User: What surface does the binder cover on this target, an LXG domain-containing protein from Eubacteriales?

Target sequence: MKANKRAKNARKQISDIYLEVAKLSDFLIELQLQAERAFVNQEDSHELADEYILLFQGITKAIEQCRQIGGGGF

Starting minibinder: MEDEFDEEMDEFLKEFAREKIDNISNNFRDIKEPFIALMAALAKRSDSDDSEVSEDAKKIEKNLDRIDKILESLGKLLDD

Expert: Its two helices cover a long helical face, where hydrophobic target residues such as I14, I17, L24, F27, L31, L55 and I69 lie among polar and charged ones. All structures and outcomes here are computed predictions, and none comes from an experiment.

User: Take the starting binder as the parent. What does K14→L in its first helix do?

Expert: Binder K14 only grazes target Q13. The mutation is predicted to improve binding. Leucine packs against target Q13 and I14, probably covering that hydrophobic spot better than a charged lysine can. This design becomes the parent.

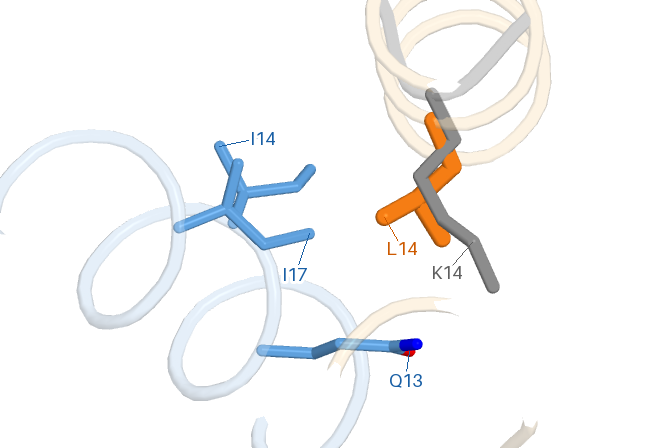
K14→L near target Q13, I14 and I17, with the old side chain gray, the new one orange and target residues blue. In every panel, a dashed line is a polar contact in that particular model; a bond that most other predictions lack is treated as absent in the text.

User: What about F16→K, F35→Y and R66→K together?

Expert: Binder F16 touches target Q68, F35 lies against target L31, A35, L55 and I59, and R66 rests on target F27. Predicted binding is much weaker, so the parent stays. K66 keeps its contact, but K16 has no steady partner and Y35 loses target L31 and I59. A hydroxyl may suit that nonpolar patch poorly, though losing F16 could matter too.

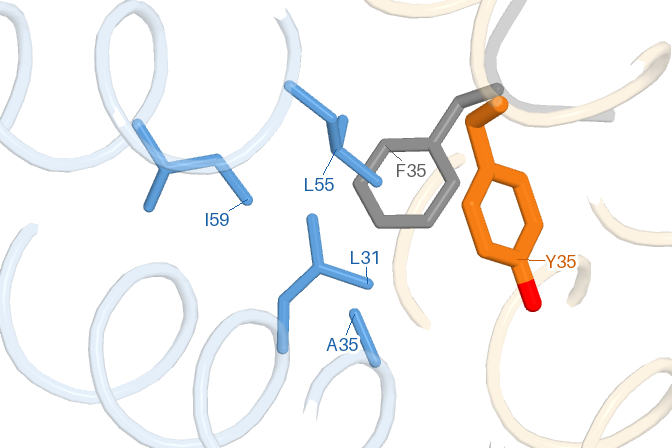
F35→Y with target L31, A35, L55 and I59.

User: And D6→S, D10→L and R66→K?

Expert: Both binder aspartates form salt bridges with target R11, D10 also touches target A10 and I14, and R66 meets target F27. The combination is predicted to be neutral and is not kept. S6 loses its contact and K66 holds its own, while L10 packs on target A7, A10, R11 and I14, perhaps offsetting the lost charge pairs.

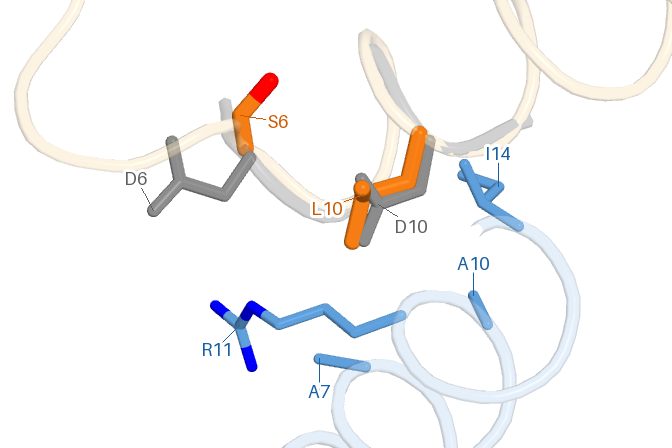
D10→L and D6→S with target A7, A10, R11 and I14.

User: How do D10→Y, I24→T, R45→Y and I67→E fare?

Expert: Binder D10 pairs with target R11, and loop residue R45 with target E47. Binder I24 touches target L24, A62, Q65 and C66, while I67, in the second helix, sits among target L24, F27, L28 and L31. The design comes out far behind in the prediction. Both tyrosines give up salt bridges, T24 retains only target A62, and E67 brings a charge into hydrophobic surroundings. Each could contribute.

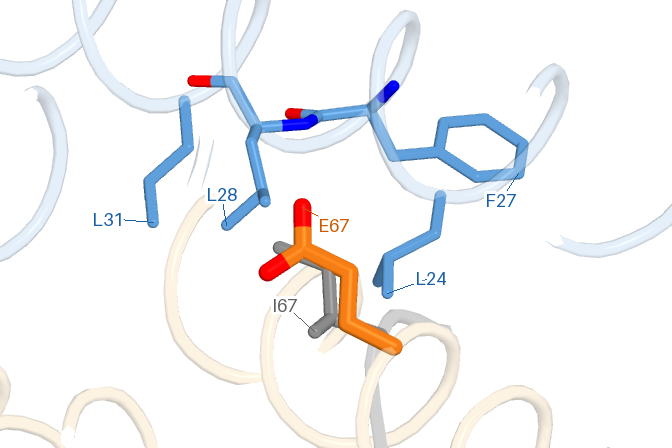
I67→E with target L24, F27, L28 and L31.

User: What happens with K20→S, L38→Y, N63→L and L74→V?

Expert: Binder K20 hydrogen-bonds to target Q68, and N63 to target Q34 and the F27 backbone. Binder L38 packs on target L48, Y52 and L55, and L74 on target I17, E20 and V21. The set is predicted to impair binding. Y38 keeps its partners, but those hydrogen bonds disappear and the shorter V74 reaches only target E20, both plausible costs.

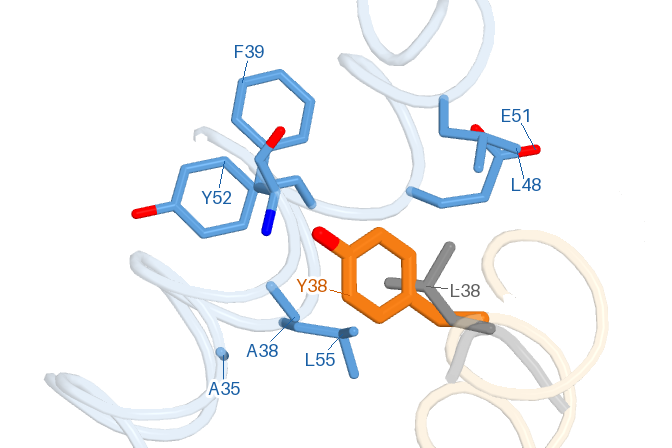
L38→Y with target L48, Y52 and L55.

User: Suppose L38→Y comes with I21→L and L42→F?

Expert: Binder I21 touches target I69, L38 has the same three partners, and L42 meets target F39, Q42 and L48. Predicted binding is weaker. L21 holds its contact, but Y38 loses target Y52, and F42 trades target F39 and L48 for A38. Two neighboring rings may be too bulky here.

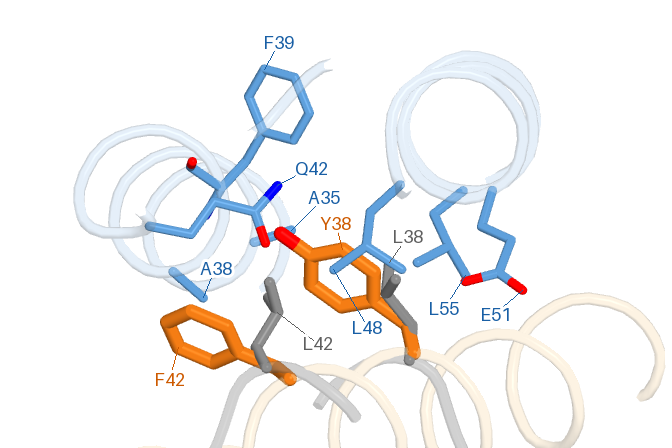
L38→Y and L42→F with target A38, F39, Q42, L48 and L55.

User: What of L13→I, L14→P and L78→K?

Expert: Binder L13 and L14 both touch target I14, L14 also meets target Q13, and L78 covers target I17. These mutations are predicted to be deleterious. I13 and K78 hardly reach the target, and P14 keeps only target I14. Proline may also distort the first helix.

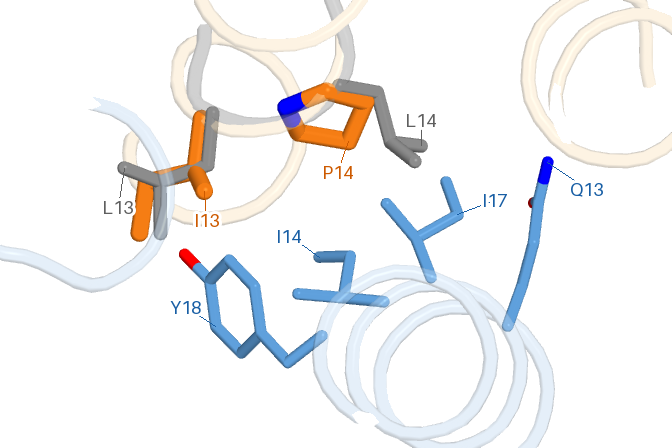
L13→I and L14→P with target Q13, I14, I17 and Y18.

User: How about D10→M, N63→M, R66→Y and L74→W?

Expert: Binder D10 pairs with target R11, N63 and R66 contact target F27, and L74 fits against target I17, E20 and V21. Predicted binding is far weaker, with no reliable placement of the binder. Tryptophan could crowd its site, but there are no trustworthy contacts to confirm that.

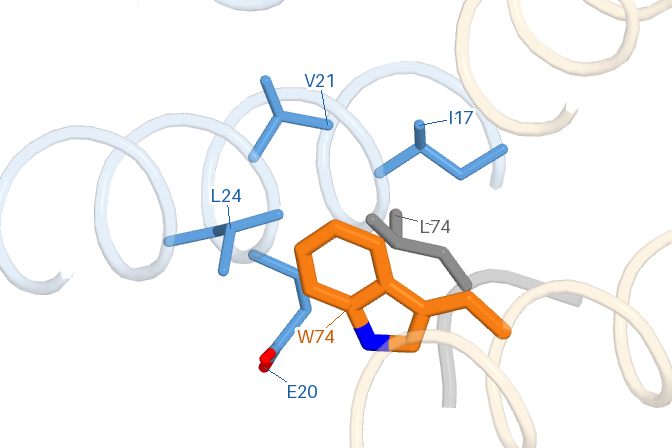
L74→W with target I17, E20, V21 and L24.

User: And I24→M, L71→N and L74→Q?

Expert: Binder I24 and L71 both touch target L24, with binder L74 nearby on target I17 and V21. This design falls far behind in the prediction, and its pose is too uncertain to interpret. Replacing two leucines with amides may weaken the hydrophobic face.

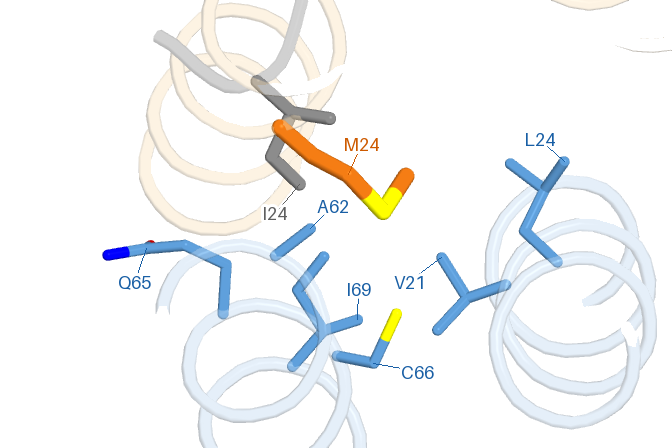
I24→M with target L24, A62, Q65 and C66.

User: What do A41→D, D56→E and L78→Q do?

Expert: Binder A41 brushes target L48, D56 brushes target A38 and N41, and L78 packs on target I17. Predicted binding is essentially unchanged, and the parent stays. The longer E56 forms a salt bridge with target R37, while D41 and Q78 make only glancing contact. Gains and losses may cancel.

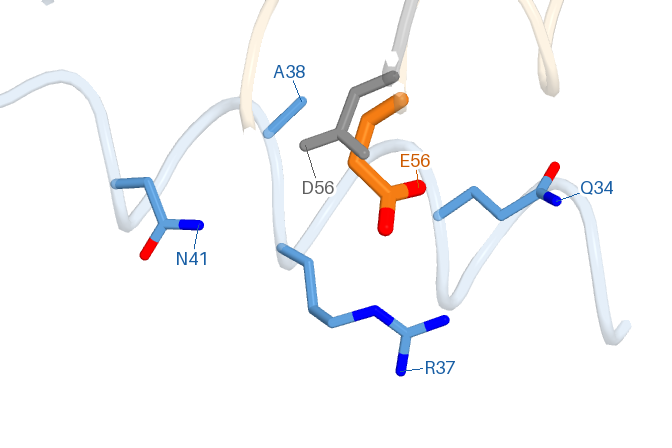
D56→E with target R37, A38 and N41.

User: What about E2→L, P34→T and I70→Q?

Expert: Binder E2, in the opening loop, has no steady partner, P34 skims target L55, and I70 packs on target K23, L24 and F27. The design comes out ahead in the prediction and becomes the parent. L2 remains free, while T34 packs on target L54 and L55. Q70 still touches target L24 and F27 and hydrogen-bonds to the side chain and backbone of target E20. Glutamine seems suited to this partly polar spot, and removing proline may steady the helix, but neither is isolated.

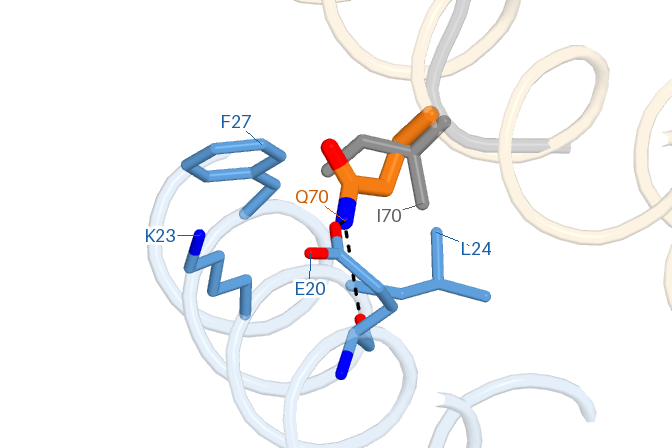
I70→Q with target E20, K23, L24 and F27.

User: What does L74→I do alone?

Expert: Binder L74 touches target I17, E20 and V21. The swap is predicted to be neutral and is not carried forward. Isoleucine exchanges target I17 for L24, suggesting that an aliphatic side chain of equal size serves about as well.

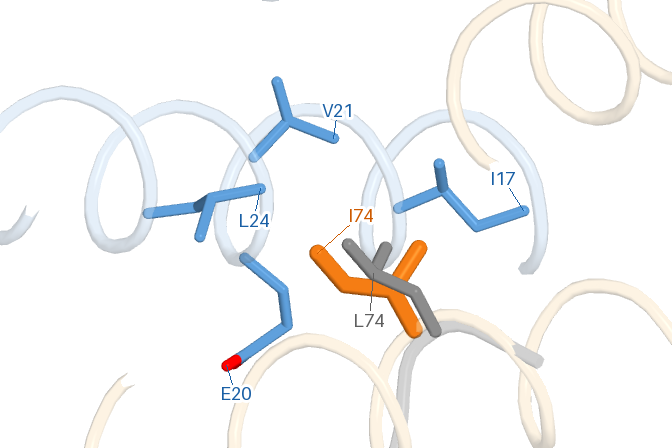
L74→I with target I17, E20, V21 and L24.

User: And D10→L, K20→Q, L38→I and R66→K?

Expert: Binder D10 forms a salt bridge with target R11, and R66 with target E30. K20 hydrogen-bonds to target Q68, and L38 touches target F39, L48 and E51. Predicted binding is stronger, making this the new parent.

L10 packs on target A7, A10, R11 and I14, and I38 on target E51, Y52 and L55. Q20 and K66 keep only their packing, on target I69 and F27 respectively. Binder L2 now settles onto target R11, I14 and S15. Extra nonpolar contact may outweigh the lost polar bonds, but D10→L and R66→K belonged to a neutral design earlier, so the other mutations or the changed parent probably matter.

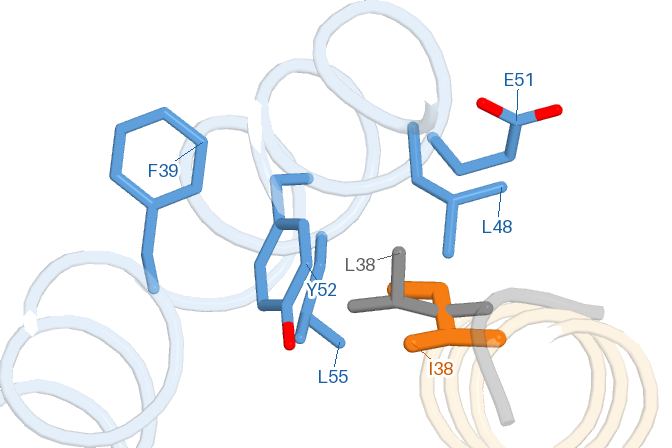
L38→I with target F39, L48, E51, Y52 and L55.

User: How does R45→M fare by itself?

Expert: From the loop between the helices, binder R45 forms salt bridges with target D44 and E47. The mutation is predicted to impair binding severely. The pose shifts, M45 lands on target E51, Y52 and L55, and binder L2 loses its contacts. The arginine's charge likely holds the binder in register.

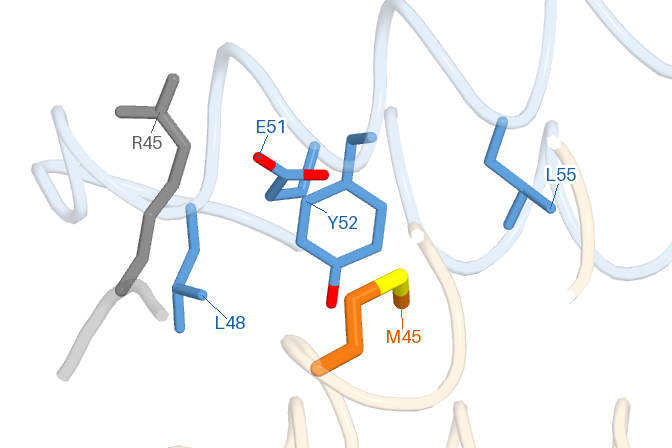
R45→M with target L48, E51, Y52 and L55, the old binder overlaid on the new pose.

User: What if N23→D and N63→E accompany R45→M?

Expert: Binder N23 grazes target Q65, N63 hydrogen-bonds to target F27 and Q34, and R45 has its two salt bridges. Predicted binding is much weaker than the parent's, and no dependable pose emerges. R45→M alone could account for the drop, so this says little about the two acids.

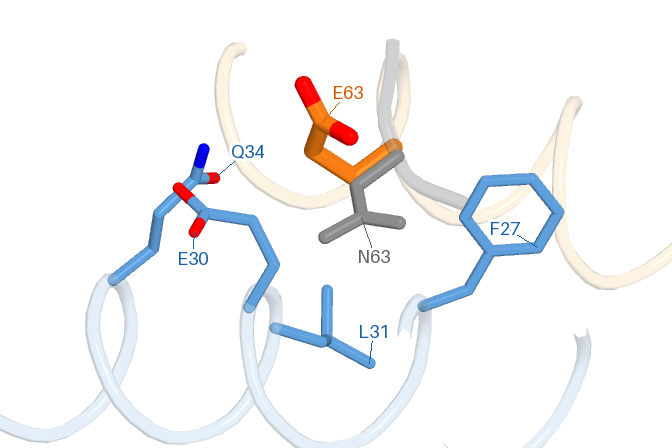
N63→E with target F27, E30, L31 and Q34.

User: What about L2→D, I24→L, N27→K and I67→F?

Expert: Binder L2 covers target R11, I14 and S15, and I24 touches target Q65 and C66. N27 hydrogen-bonds to target Q65 and the G58 backbone, and I67 packs on target L24, F27, L28 and L31. The set is predicted to be strongly deleterious. Binder L24 keeps its partners, but D2 detaches, K27 loses the backbone bond, and F67 loses target F27 and L31. The ring may fit poorly, though the blame cannot be divided.

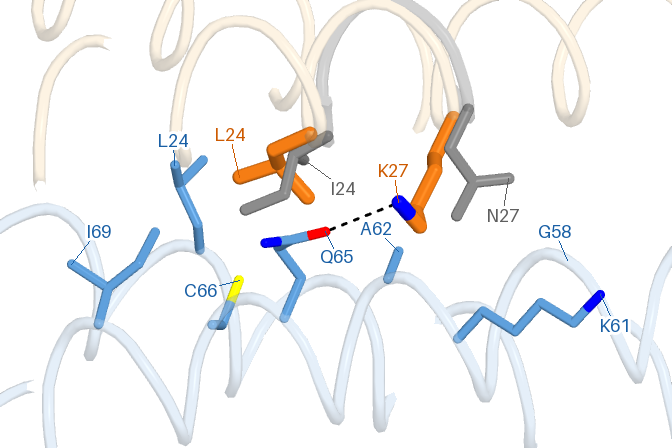
I24→L and N27→K with target G58, K61, A62, Q65 and C66.

User: And D6→S alone?

Expert: In this parent, binder D6 has no steady target contact. Predicted binding stays about level, and the mutation is not kept. Serine finds no partner either, which probably explains the indifference.

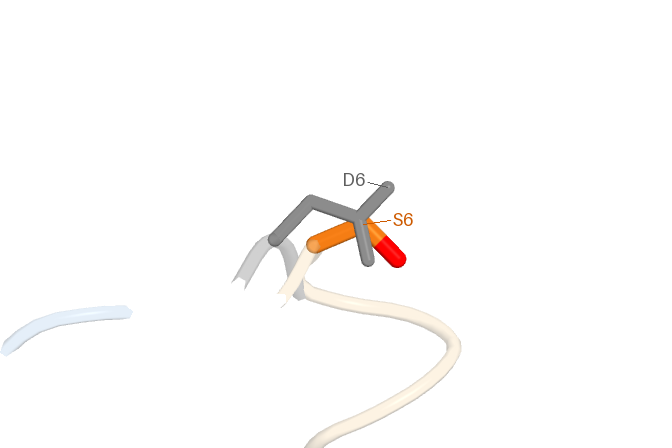
D6→S, with no target residue close enough to draw.

User: What do L14→A, D47→K, L64→E and Q70→I do?

Expert: Binder L14 packs on target Q13 and I14, D47 has no steady partner, L64 touches target L31, and Q70 hydrogen-bonds to target E20. The design comes out far behind in the prediction. The small A14 touches target A10 and I14, K47 stays free, E64 leaves target L31, and I70 keeps only target F27. Lost packing and hydrogen bonds probably add up.

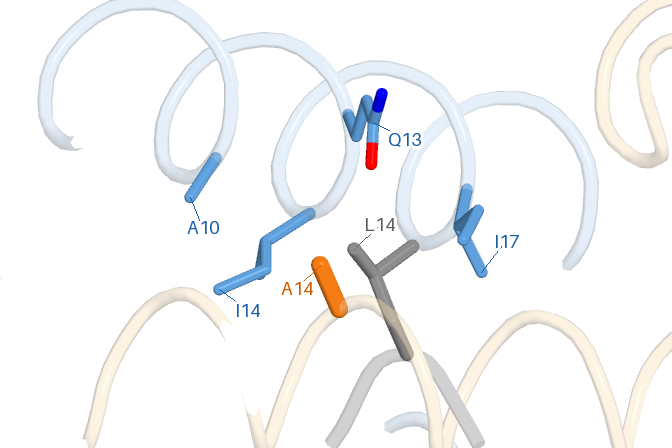
L14→A with target A10, Q13, I14 and I17.

User: Which design is best overall?

Expert: The one carrying E2→L, D10→L, K14→L, K20→Q, P34→T, L38→I, R66→K and I70→Q. Its predicted binding is far stronger than the starting binder's, with a confidently modelled interface.

Final sequence: MLDEFDEEMLEFLLEFAREQIDNISNNFRDIKETFIAIMAALAKRSDSDDSEVSEDAKKIEKNLDKIDKQLESLGKLLDD

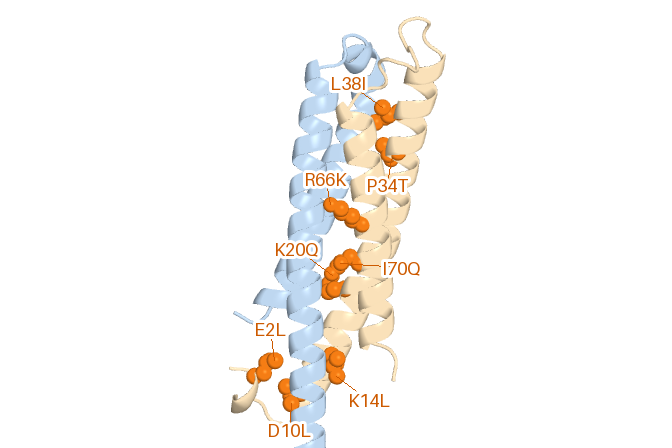
The final complex, with the target pale blue, the binder pale orange and side chains that differ from the start as orange spheres.

User: So what does this target want from a binder?

Expert: The predictions favor an aliphatic face with well-placed polar anchors. Single mutations give the clearest evidence: leucine over lysine at binder position 14, arginine at 45 facing target D44 and E47, and either leucine or isoleucine at 74.

Combined mutations add more tentative preferences. These are binder L2 and L10 around target I14, T34 and I38 against target L55, I24 against target Q65 and C66, and L64 and I67 against target L31. Amides at binder positions 27, 63 and 70 supply hydrogen bonds to both side chains and backbone.

Above all, the predictions argue against replacing binder R45 with an uncharged residue. Less directly, they disfavor acids at binder positions 64 and 67, bulky rings at 38, 42, 67 and 74, and proline within the first helix.